# A minibinder on the helical surface of 4745_t:CDS:1

The binder covers a surface of helices and adjoining loops on 4745_t:CDS:1, a protein from Acaulospora morrowiae, where aromatic side chains lie among polar and charged ones. Structures and binding effects alike come from computation, and experiments might show otherwise.

Target sequence: MQRVYPMEELSPTISLVIDHYGYSEDFFKLRSLWKTLSSDPRIKLNLNHHNSYIEALCRCKAFNQAVSVFLDDFLRKKIKPSLRTLLSIITPLRAANKKLLETNLLEFVEKTWPDVHNEFYKHDFAENKPKK

Starting binder sequence: MSFLERAARALRALIRAARRGPSPGIARALRRIFAETYRENGADPAKYGFDSMSDEELVGEAEDVLYAVQQQLRRQ

Predicted structure:
Amino acid sequence: MQRVYPMEELSPTISLVIDHYGYSEDFFKLRSLWKTLSSDPRIKLNLNHHNSYIEALCRCKAFNQAVSVFLDDFLRKKIKPSLRTLLSIITPLRAANKKLLETNLLEFVEKTWPDVHNEFYKHDFAENKPKK
Amino acid sequence: MSFLERAARALRALIRAARRGPSPGIARALRRIFAETYRENGADPAKYGFDSMSDEELVGEAEDVLYAVQQQLRRQ
Repeated sequence: MQRVYPMEELSPTISLVIDHYGYSEDFFKLRSLWKTLSSDPRIKLNLNHHNSYIEALCRCKAFNQAVSVFLDDFLRKKIKPSLRTLLSIITPLRAANKKLLETNLLEFVEKTWPDVHNEFYKHDFAENKPKK
Repeated sequence: MSFLERAARALRALIRAARRGPSPGIARALRRIFAETYRENGADPAKYGFDSMSDEELVGEAEDVLYAVQQQLRRQ
């Protein structure tokens, strides 16, 4: 009988460990963990795990890897991101003043998912309005 | 000068050089520094496919690794 990974039980733990390395700003341990997880065919990484990894990379200030992973996950795999997914990478890019990366990413999203881009634009305009 | 200090200096110089014009020599030097830096930090560099990265991917990796090295130096 093959050993079966209980992904329903492991999934939250994977996210917690990813988040831990992100908050610890341990780029190399974060990368090592991700490489181990993504190369194991018995482990099924879901969209939430990918989002946690992108967020953790941004906490490590690894913005080039964060954008690369975003593009690989969503463009290459043809998976549509949500507004929340897009904000999880755009907000840290802005806070770090990474305008070229932000602009390049938003241009890709506009070309590929104009409805998500429009939602982002509406959200962004509402957040930058004067209060009241 | 420590390994991390030498790596940071080399990464800064190689990023500048690659931005002016990437070359096979710059790419080899970047891949060598990545391997040394990952191993110094307890990560197996063979897992990361540095040899398969484009020049643009190598420069992006170099920027992210440089920041991580600088953060480690600040904490020491």

The 76-residue minibinder meets target F28, R31 and K35 with helix 2 and the following loop, while helix 3 extends from target N64 across F27 to E25. Each variant is built on and compared with the running best, initially the starting design. Mutations always refer to the binder.

## The loop and the central polar contacts

The first variant pairs N41→S, at a helix 2 residue resting on target F28, with Y48→W, at a loop tyrosine that lies against target R31 and K35 and hydrogen-bonds to the S32 backbone. It ranks lower. Serine still touches F28, but tryptophan finds no steady contact, suggesting that the larger ring fits poorly.

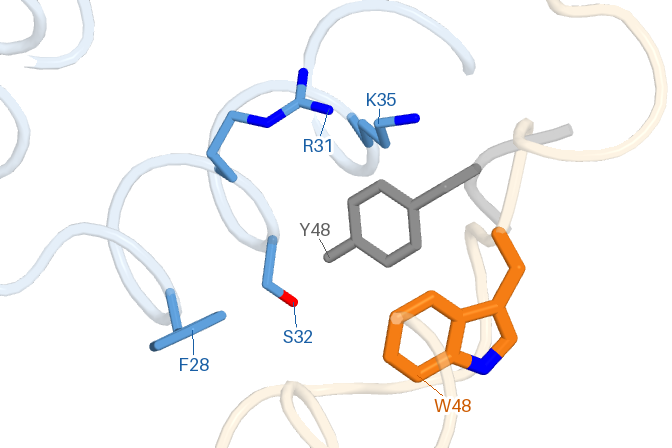
Y48→W beside target F28, R31, S32 and K35, with the old side chain gray, the new one orange and target residues blue. Only one of the repeated predictions is pictured each time, with dashes for its possible hydrogen bonds; the text goes by what most predictions agree on, which may be fewer bonds.

D64→L and V65→Y alter helix 3. Binder D64 touches target F27 and A62 and hydrogen-bonds to target N64 and the N64 and Q65 backbone, while binder V65 grazes F27 and F28. The pair is predicted to impair binding severely. No reliable pose emerges, perhaps because leucine cannot accept hydrogen bonds, though tyrosine's bulk may contribute.

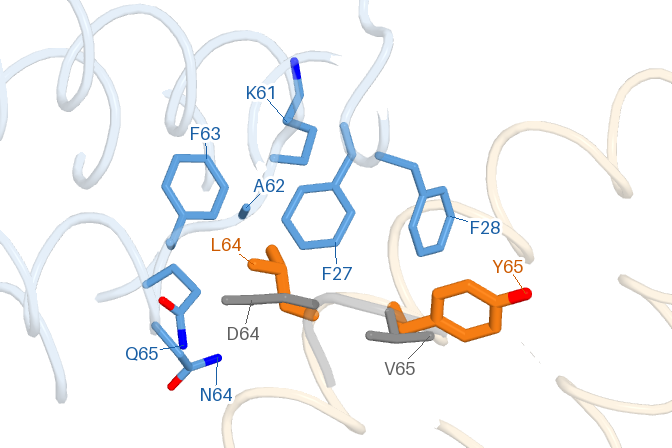
D64→L and V65→Y, overlaid on the earlier pose near target F27, F28, N64 and Q65.

E61→D shortens a helix 3 residue that forms a salt bridge with target R31 and a hydrogen bond with Q65, while D64→E lengthens the aspartate facing target N64. This variant ranks far lower, and its placement is uncertain. Both charges are preserved, so reach probably matters at one or both positions.

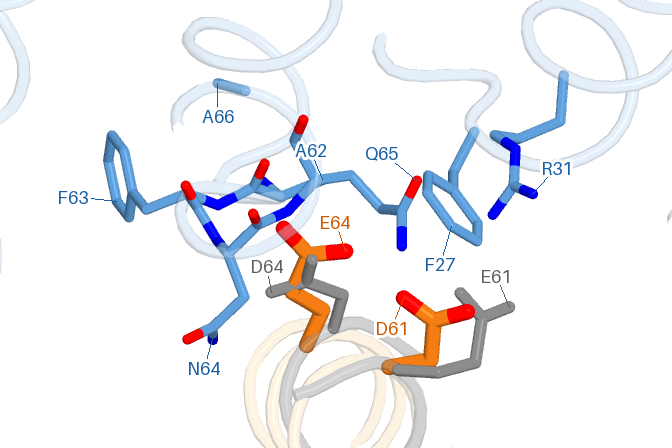
E61→D and D64→E, overlaid on the earlier pose near target R31, N64 and Q65.

R19→E changes a helix 1 residue without steady target contact, and A43→M a loop residue that only brushes target F28 and S32. The modelled interface improves greatly, and both mutations enter the running best. Methionine settles against F28 and S32, plausibly filling space that alanine leaves empty, while E19 stays off the interface; neither mutation is tested alone. Binder Y67 gains a hydrogen bond to target E25, and binder Q72 meets F28. Binder Y48 loses its S32 bond, and D64 its F27 contact.

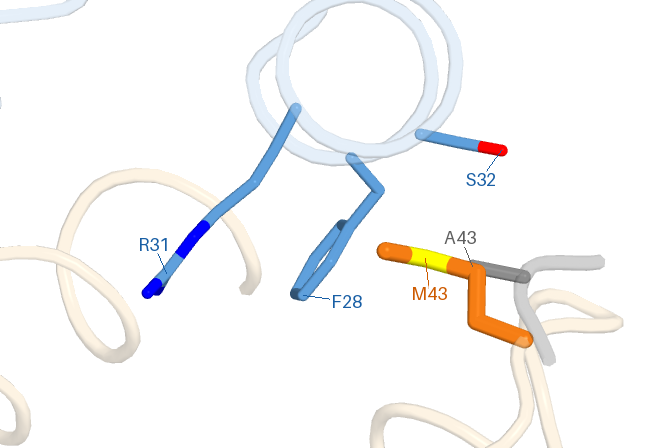
A43→M beside target F28, R31 and S32.

K47→G replaces a loop lysine whose backbone hydrogen-bonds to target K35, and D64→K reverses the charge facing target N64. Predicted binding is greatly impaired, with no dependable pose. Lysine cannot replace aspartate as a hydrogen-bond acceptor, and glycine may also loosen the loop.

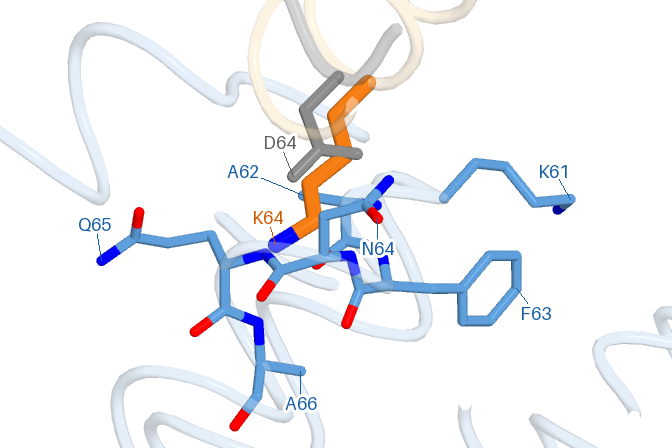
D64→K, overlaid on the earlier pose near target A62, N64 and Q65.

M43→I changes the residue lying on target F28 and S32, while G60→E adds a side chain where the helix 3 backbone bonds to target N64. The combination ranks far lower. These contacts persist and glutamate also touches N64, though binder Y67 loses its bond to target E25. Isoleucine's branching or crowding at position 60 could be responsible.

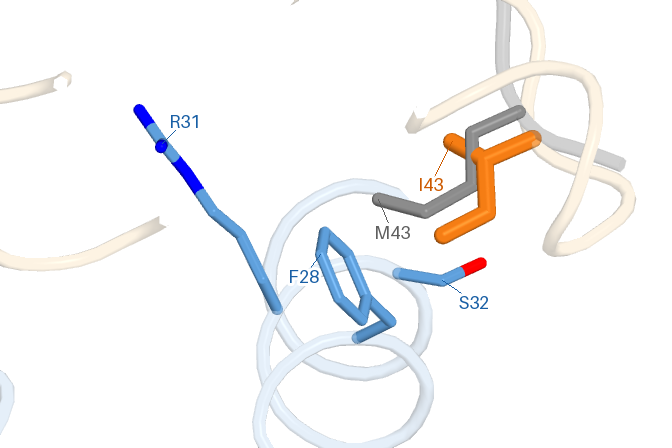
M43→I beside target F28, R31 and S32.

K47→E alone reverses the charge at the loop position bonded to target K35. The ranking is essentially unchanged, and the mutation is not retained. The backbone bond survives, as expected of a contact needing no particular side chain. Glutamate also lies against K35, while binder Y67 loses its bond to target E25.

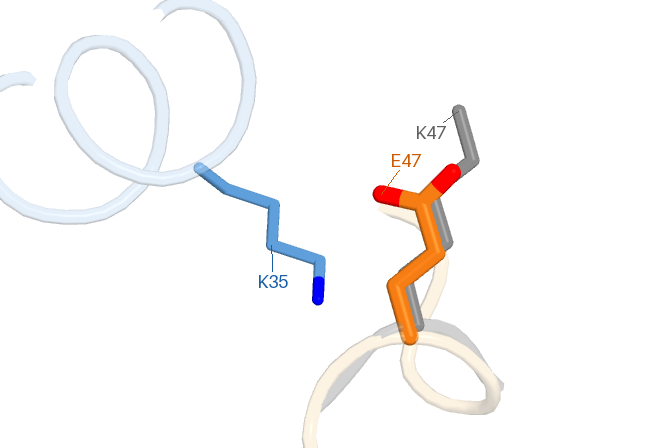
K47→E beside target K35.

G60→V replaces the glycine whose backbone bonds to target N64. The modelled interface deteriorates. Valine touches N64 but the bond disappears, suggesting that a side chain hinders close approach here.

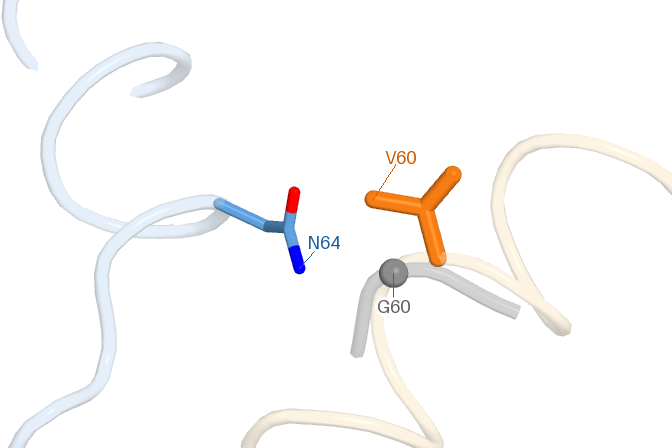
G60→V beside target N64.

G60→P changes the same glycine, together with A68→T, where helix 3 rests on target F27 and F28. The variant ranks far lower and cannot be placed with confidence. Proline may distort the helix, and threonine may crowd the aromatic rings.

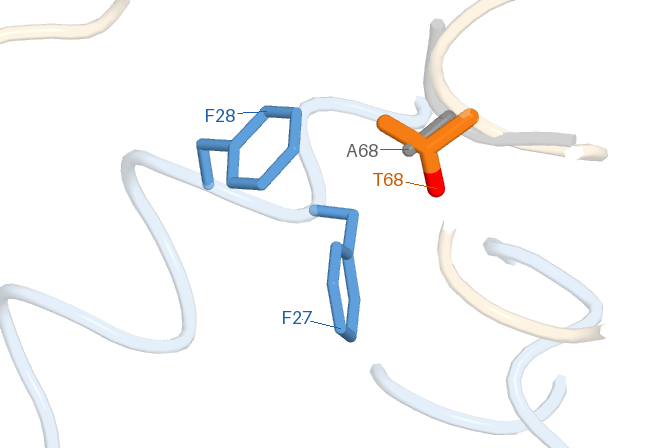
A68→T beside target F27 and F28.

D64→N by itself swaps acid for amide at the residue touching target A62 and bonded to N64 and Q65. It is predicted to impair binding greatly, leaving no reliable pose. Since size hardly changes, the carboxylate itself appears important, probably as a charged acceptor for the target's backbone NH groups.

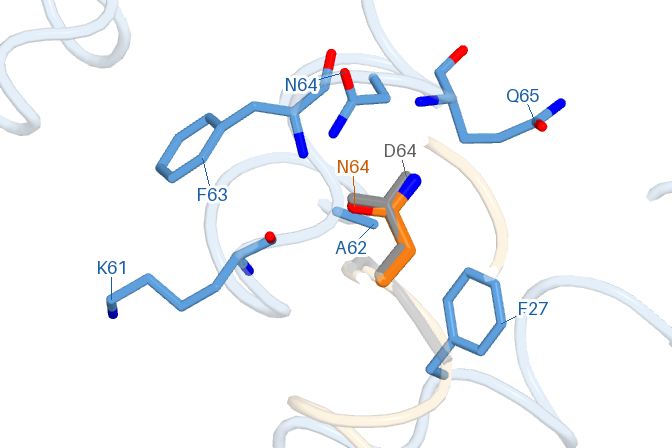
D64→N, overlaid on the earlier pose near target A62, F63, N64 and Q65.

With M43→V, only the loop residue covering target F28 and S32 changes. The modelled interface deteriorates sharply. Valine touches both, and binder Y48 and V65 gain contacts with the target's R31 backbone and F27, respectively, so the contacts do not explain the result. Methionine's long, flexible chain may fit more closely.

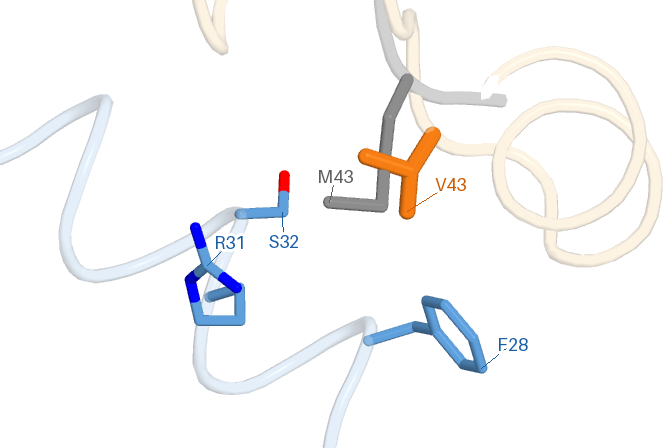
M43→V beside target F28, R31 and S32.

E61→Y puts an aromatic ring in place of the salt-bridge partner of target R31. It ranks far lower. The pose becomes uncertain, consistent with R31 needing an acidic partner or with too little room for the ring.

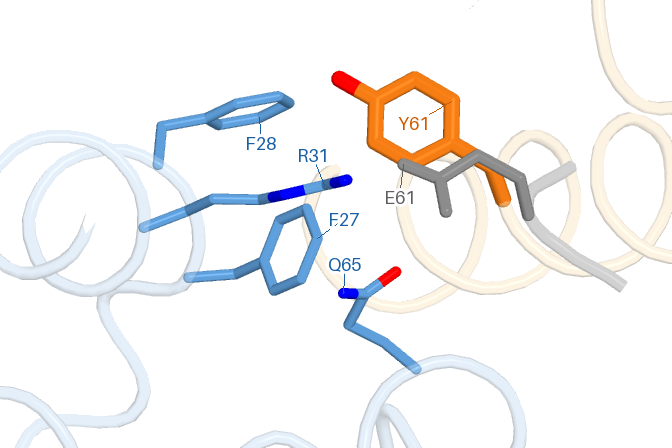
E61→Y, overlaid on the earlier pose near target F27, F28, R31 and Q65.

## The binder's tyrosines and the edge at target N64

In helix 3, E63→S replaces a hydrogen-bond partner of target N64, and Y67→K a ring that lies on target C60 and K61 and bonds to E25. Together they are predicted to impair binding severely, and no trustworthy pose results. Lysine lacks the flat packing surface and may be repelled by K61, although the serine could also contribute.

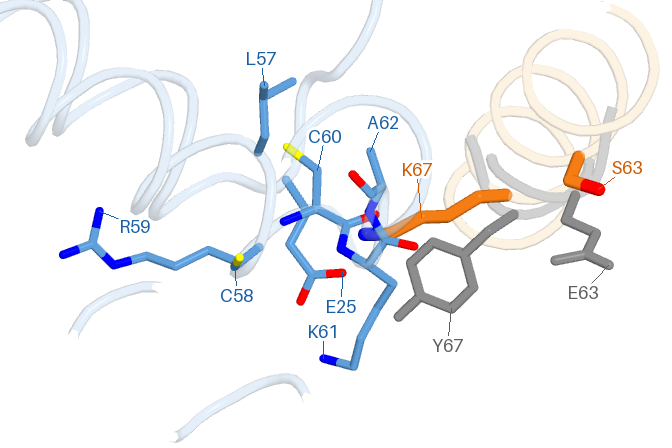
E63→S and Y67→K, overlaid on the earlier pose near target E25, C60 and K61.

Y38→V alters a helix 2 residue that touches target F28 and hydrogen-bonds to R31, while E63→H changes the glutamate bonded to target N64. The result ranks far lower. Valine keeps F28 but loses R31, and histidine only skims N64. Binder G60 and D64 also lose bonds to target N64, and binder M43 leaves S32, suggesting a wider shift in fit.

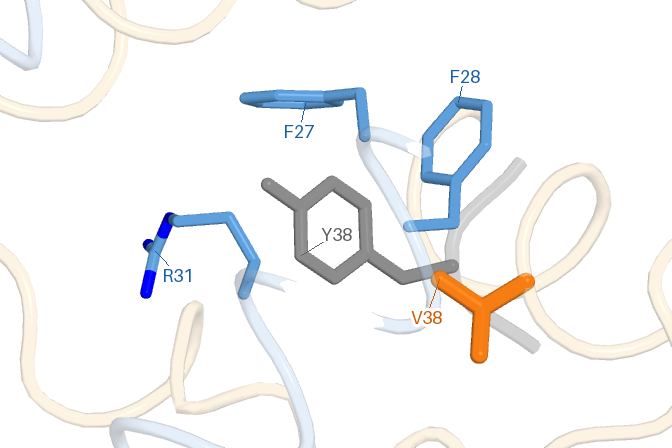
Y38→V beside target F27, F28 and R31.

E63→M and Y67→A revisit the glutamate at target N64 and the ring on target C60 and K61. The modelled interface deteriorates greatly, with no convincing placement. Loss of the ring is a plausible cause, though not an isolated one.

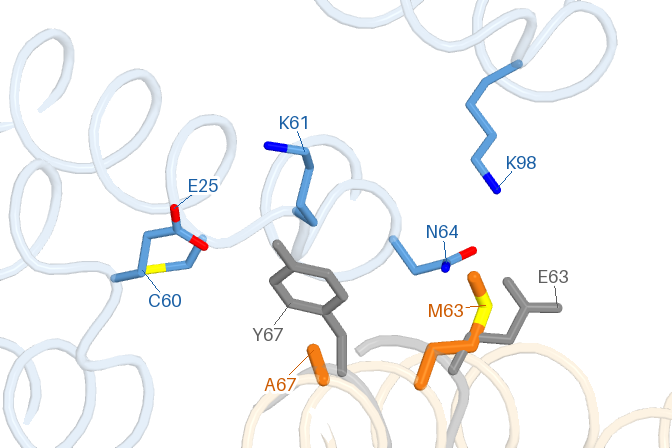
E63→M and Y67→A, overlaid on the earlier pose near target E25, C60, K61 and N64.

The same glutamate and ring next undergo E63→D and Y67→W. This variant ranks about level with the running best, which stays in place. Aspartate scarcely reaches target N64, while tryptophan lies on target K61 and bonds to the C60 backbone. An aromatic residue at 67, an acid at 63, or both may matter more than the particular hydrogen bonds.

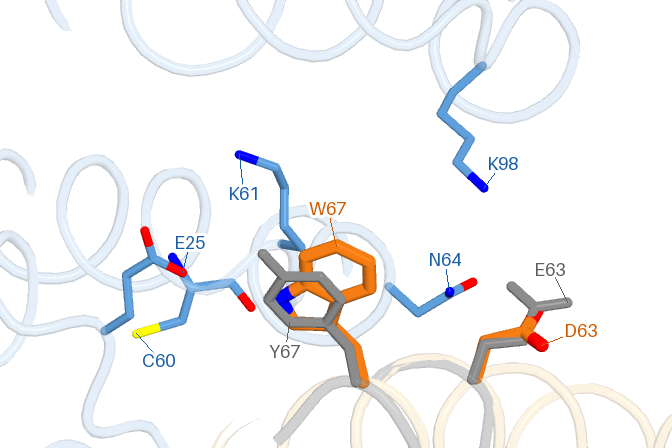
E63→D and Y67→W beside target E25, C60, K61 and N64.

## Target F28 and the flanking backbone contacts

T37→V exchanges a hydroxyl for a methyl group at a helix 2 residue touching target F28. It is predicted to improve binding and joins the running best. The contact partner is unchanged, but a nonpolar side chain of similar shape probably suits the phenyl ring better.

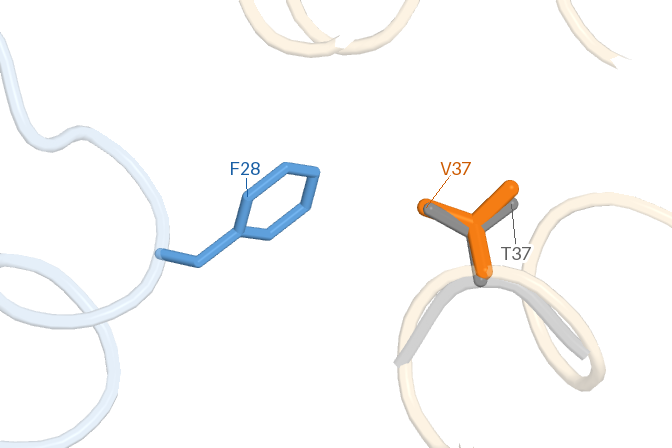
T37→V beside target F28.

Q72→K adds charge to a helix 3 residue that also rests on target F28. Predicted binding holds roughly steady, and glutamine stays. Lysine keeps the contact, presumably through the methylene groups common to both side chains.

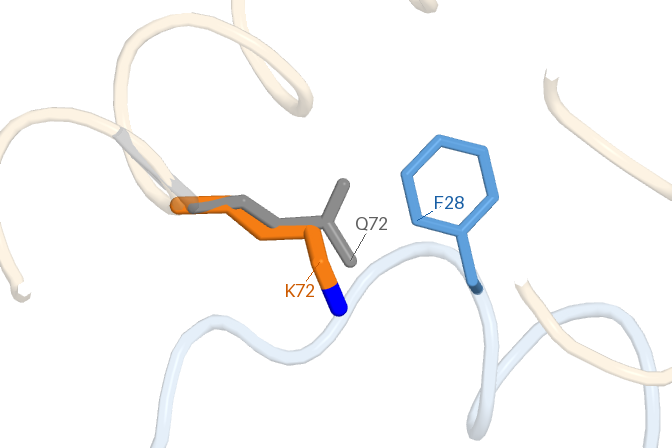
Q72→K beside target F28.

K47→M and G60→A change residues whose backbones bond to target K35 and N64, respectively. The pair ranks lower. Both bonds remain and each new side chain touches its partner, so the contacts offer no clear explanation. A cost at position 60 would agree with the earlier substitutions there.

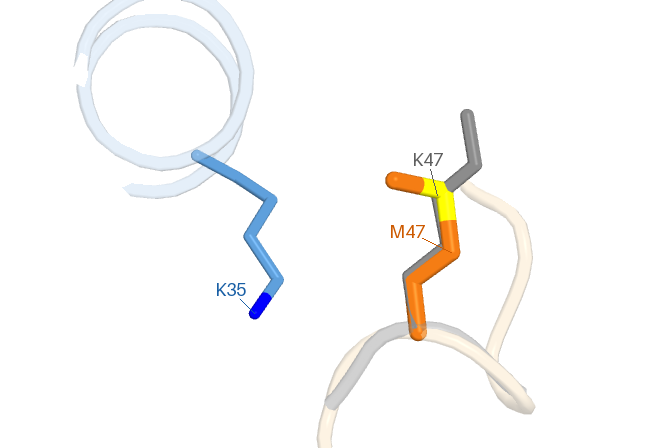
K47→M beside target K35.

## The interface as a whole

The overall best design carries R19→E, T37→V and A43→M. It ranks far higher than the start, and its interface is predicted with confidence.

Final binder sequence: MSFLERAARALRALIRAAERGPSPGIARALRRIFAEVYRENGMDPAKYGFDSMSDEELVGEAEDVLYAVQQQLRRQ

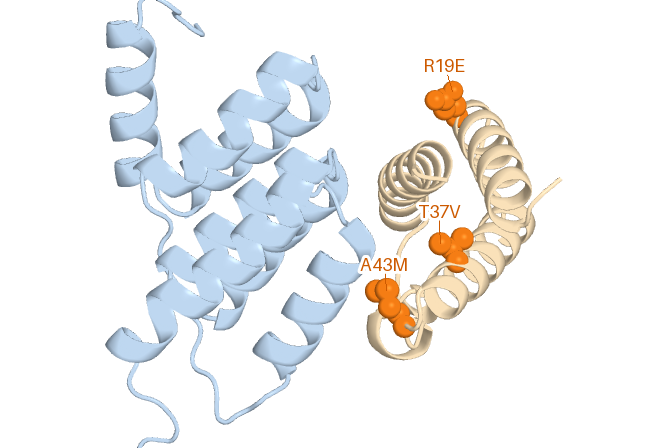
The final complex, with the target pale blue, the binder pale orange and side chains that differ from the start as orange spheres.

The predictions favor a binder that surrounds target F28 with close packing: valine at 37 and a long, unbranched methionine at 43, alongside binder Y38, N41, A68, V69 and Q72. They also favor aspartate at 64, bonded to the backbone of target F63, N64 and Q65, and glutamate at 61 opposite target R31. Glycine is preferred at 60. Paired mutations suggest, less firmly, keeping tyrosines at 38 and 48 and an aromatic ring at 67.

Glutamate at 47 and lysine at 72 are tolerated without predicted gain. The changes to avoid are β-branched residues at 43, added bulk at 60, an aromatic replacement for the acid at 61, and loss of aspartate at 64, even to asparagine.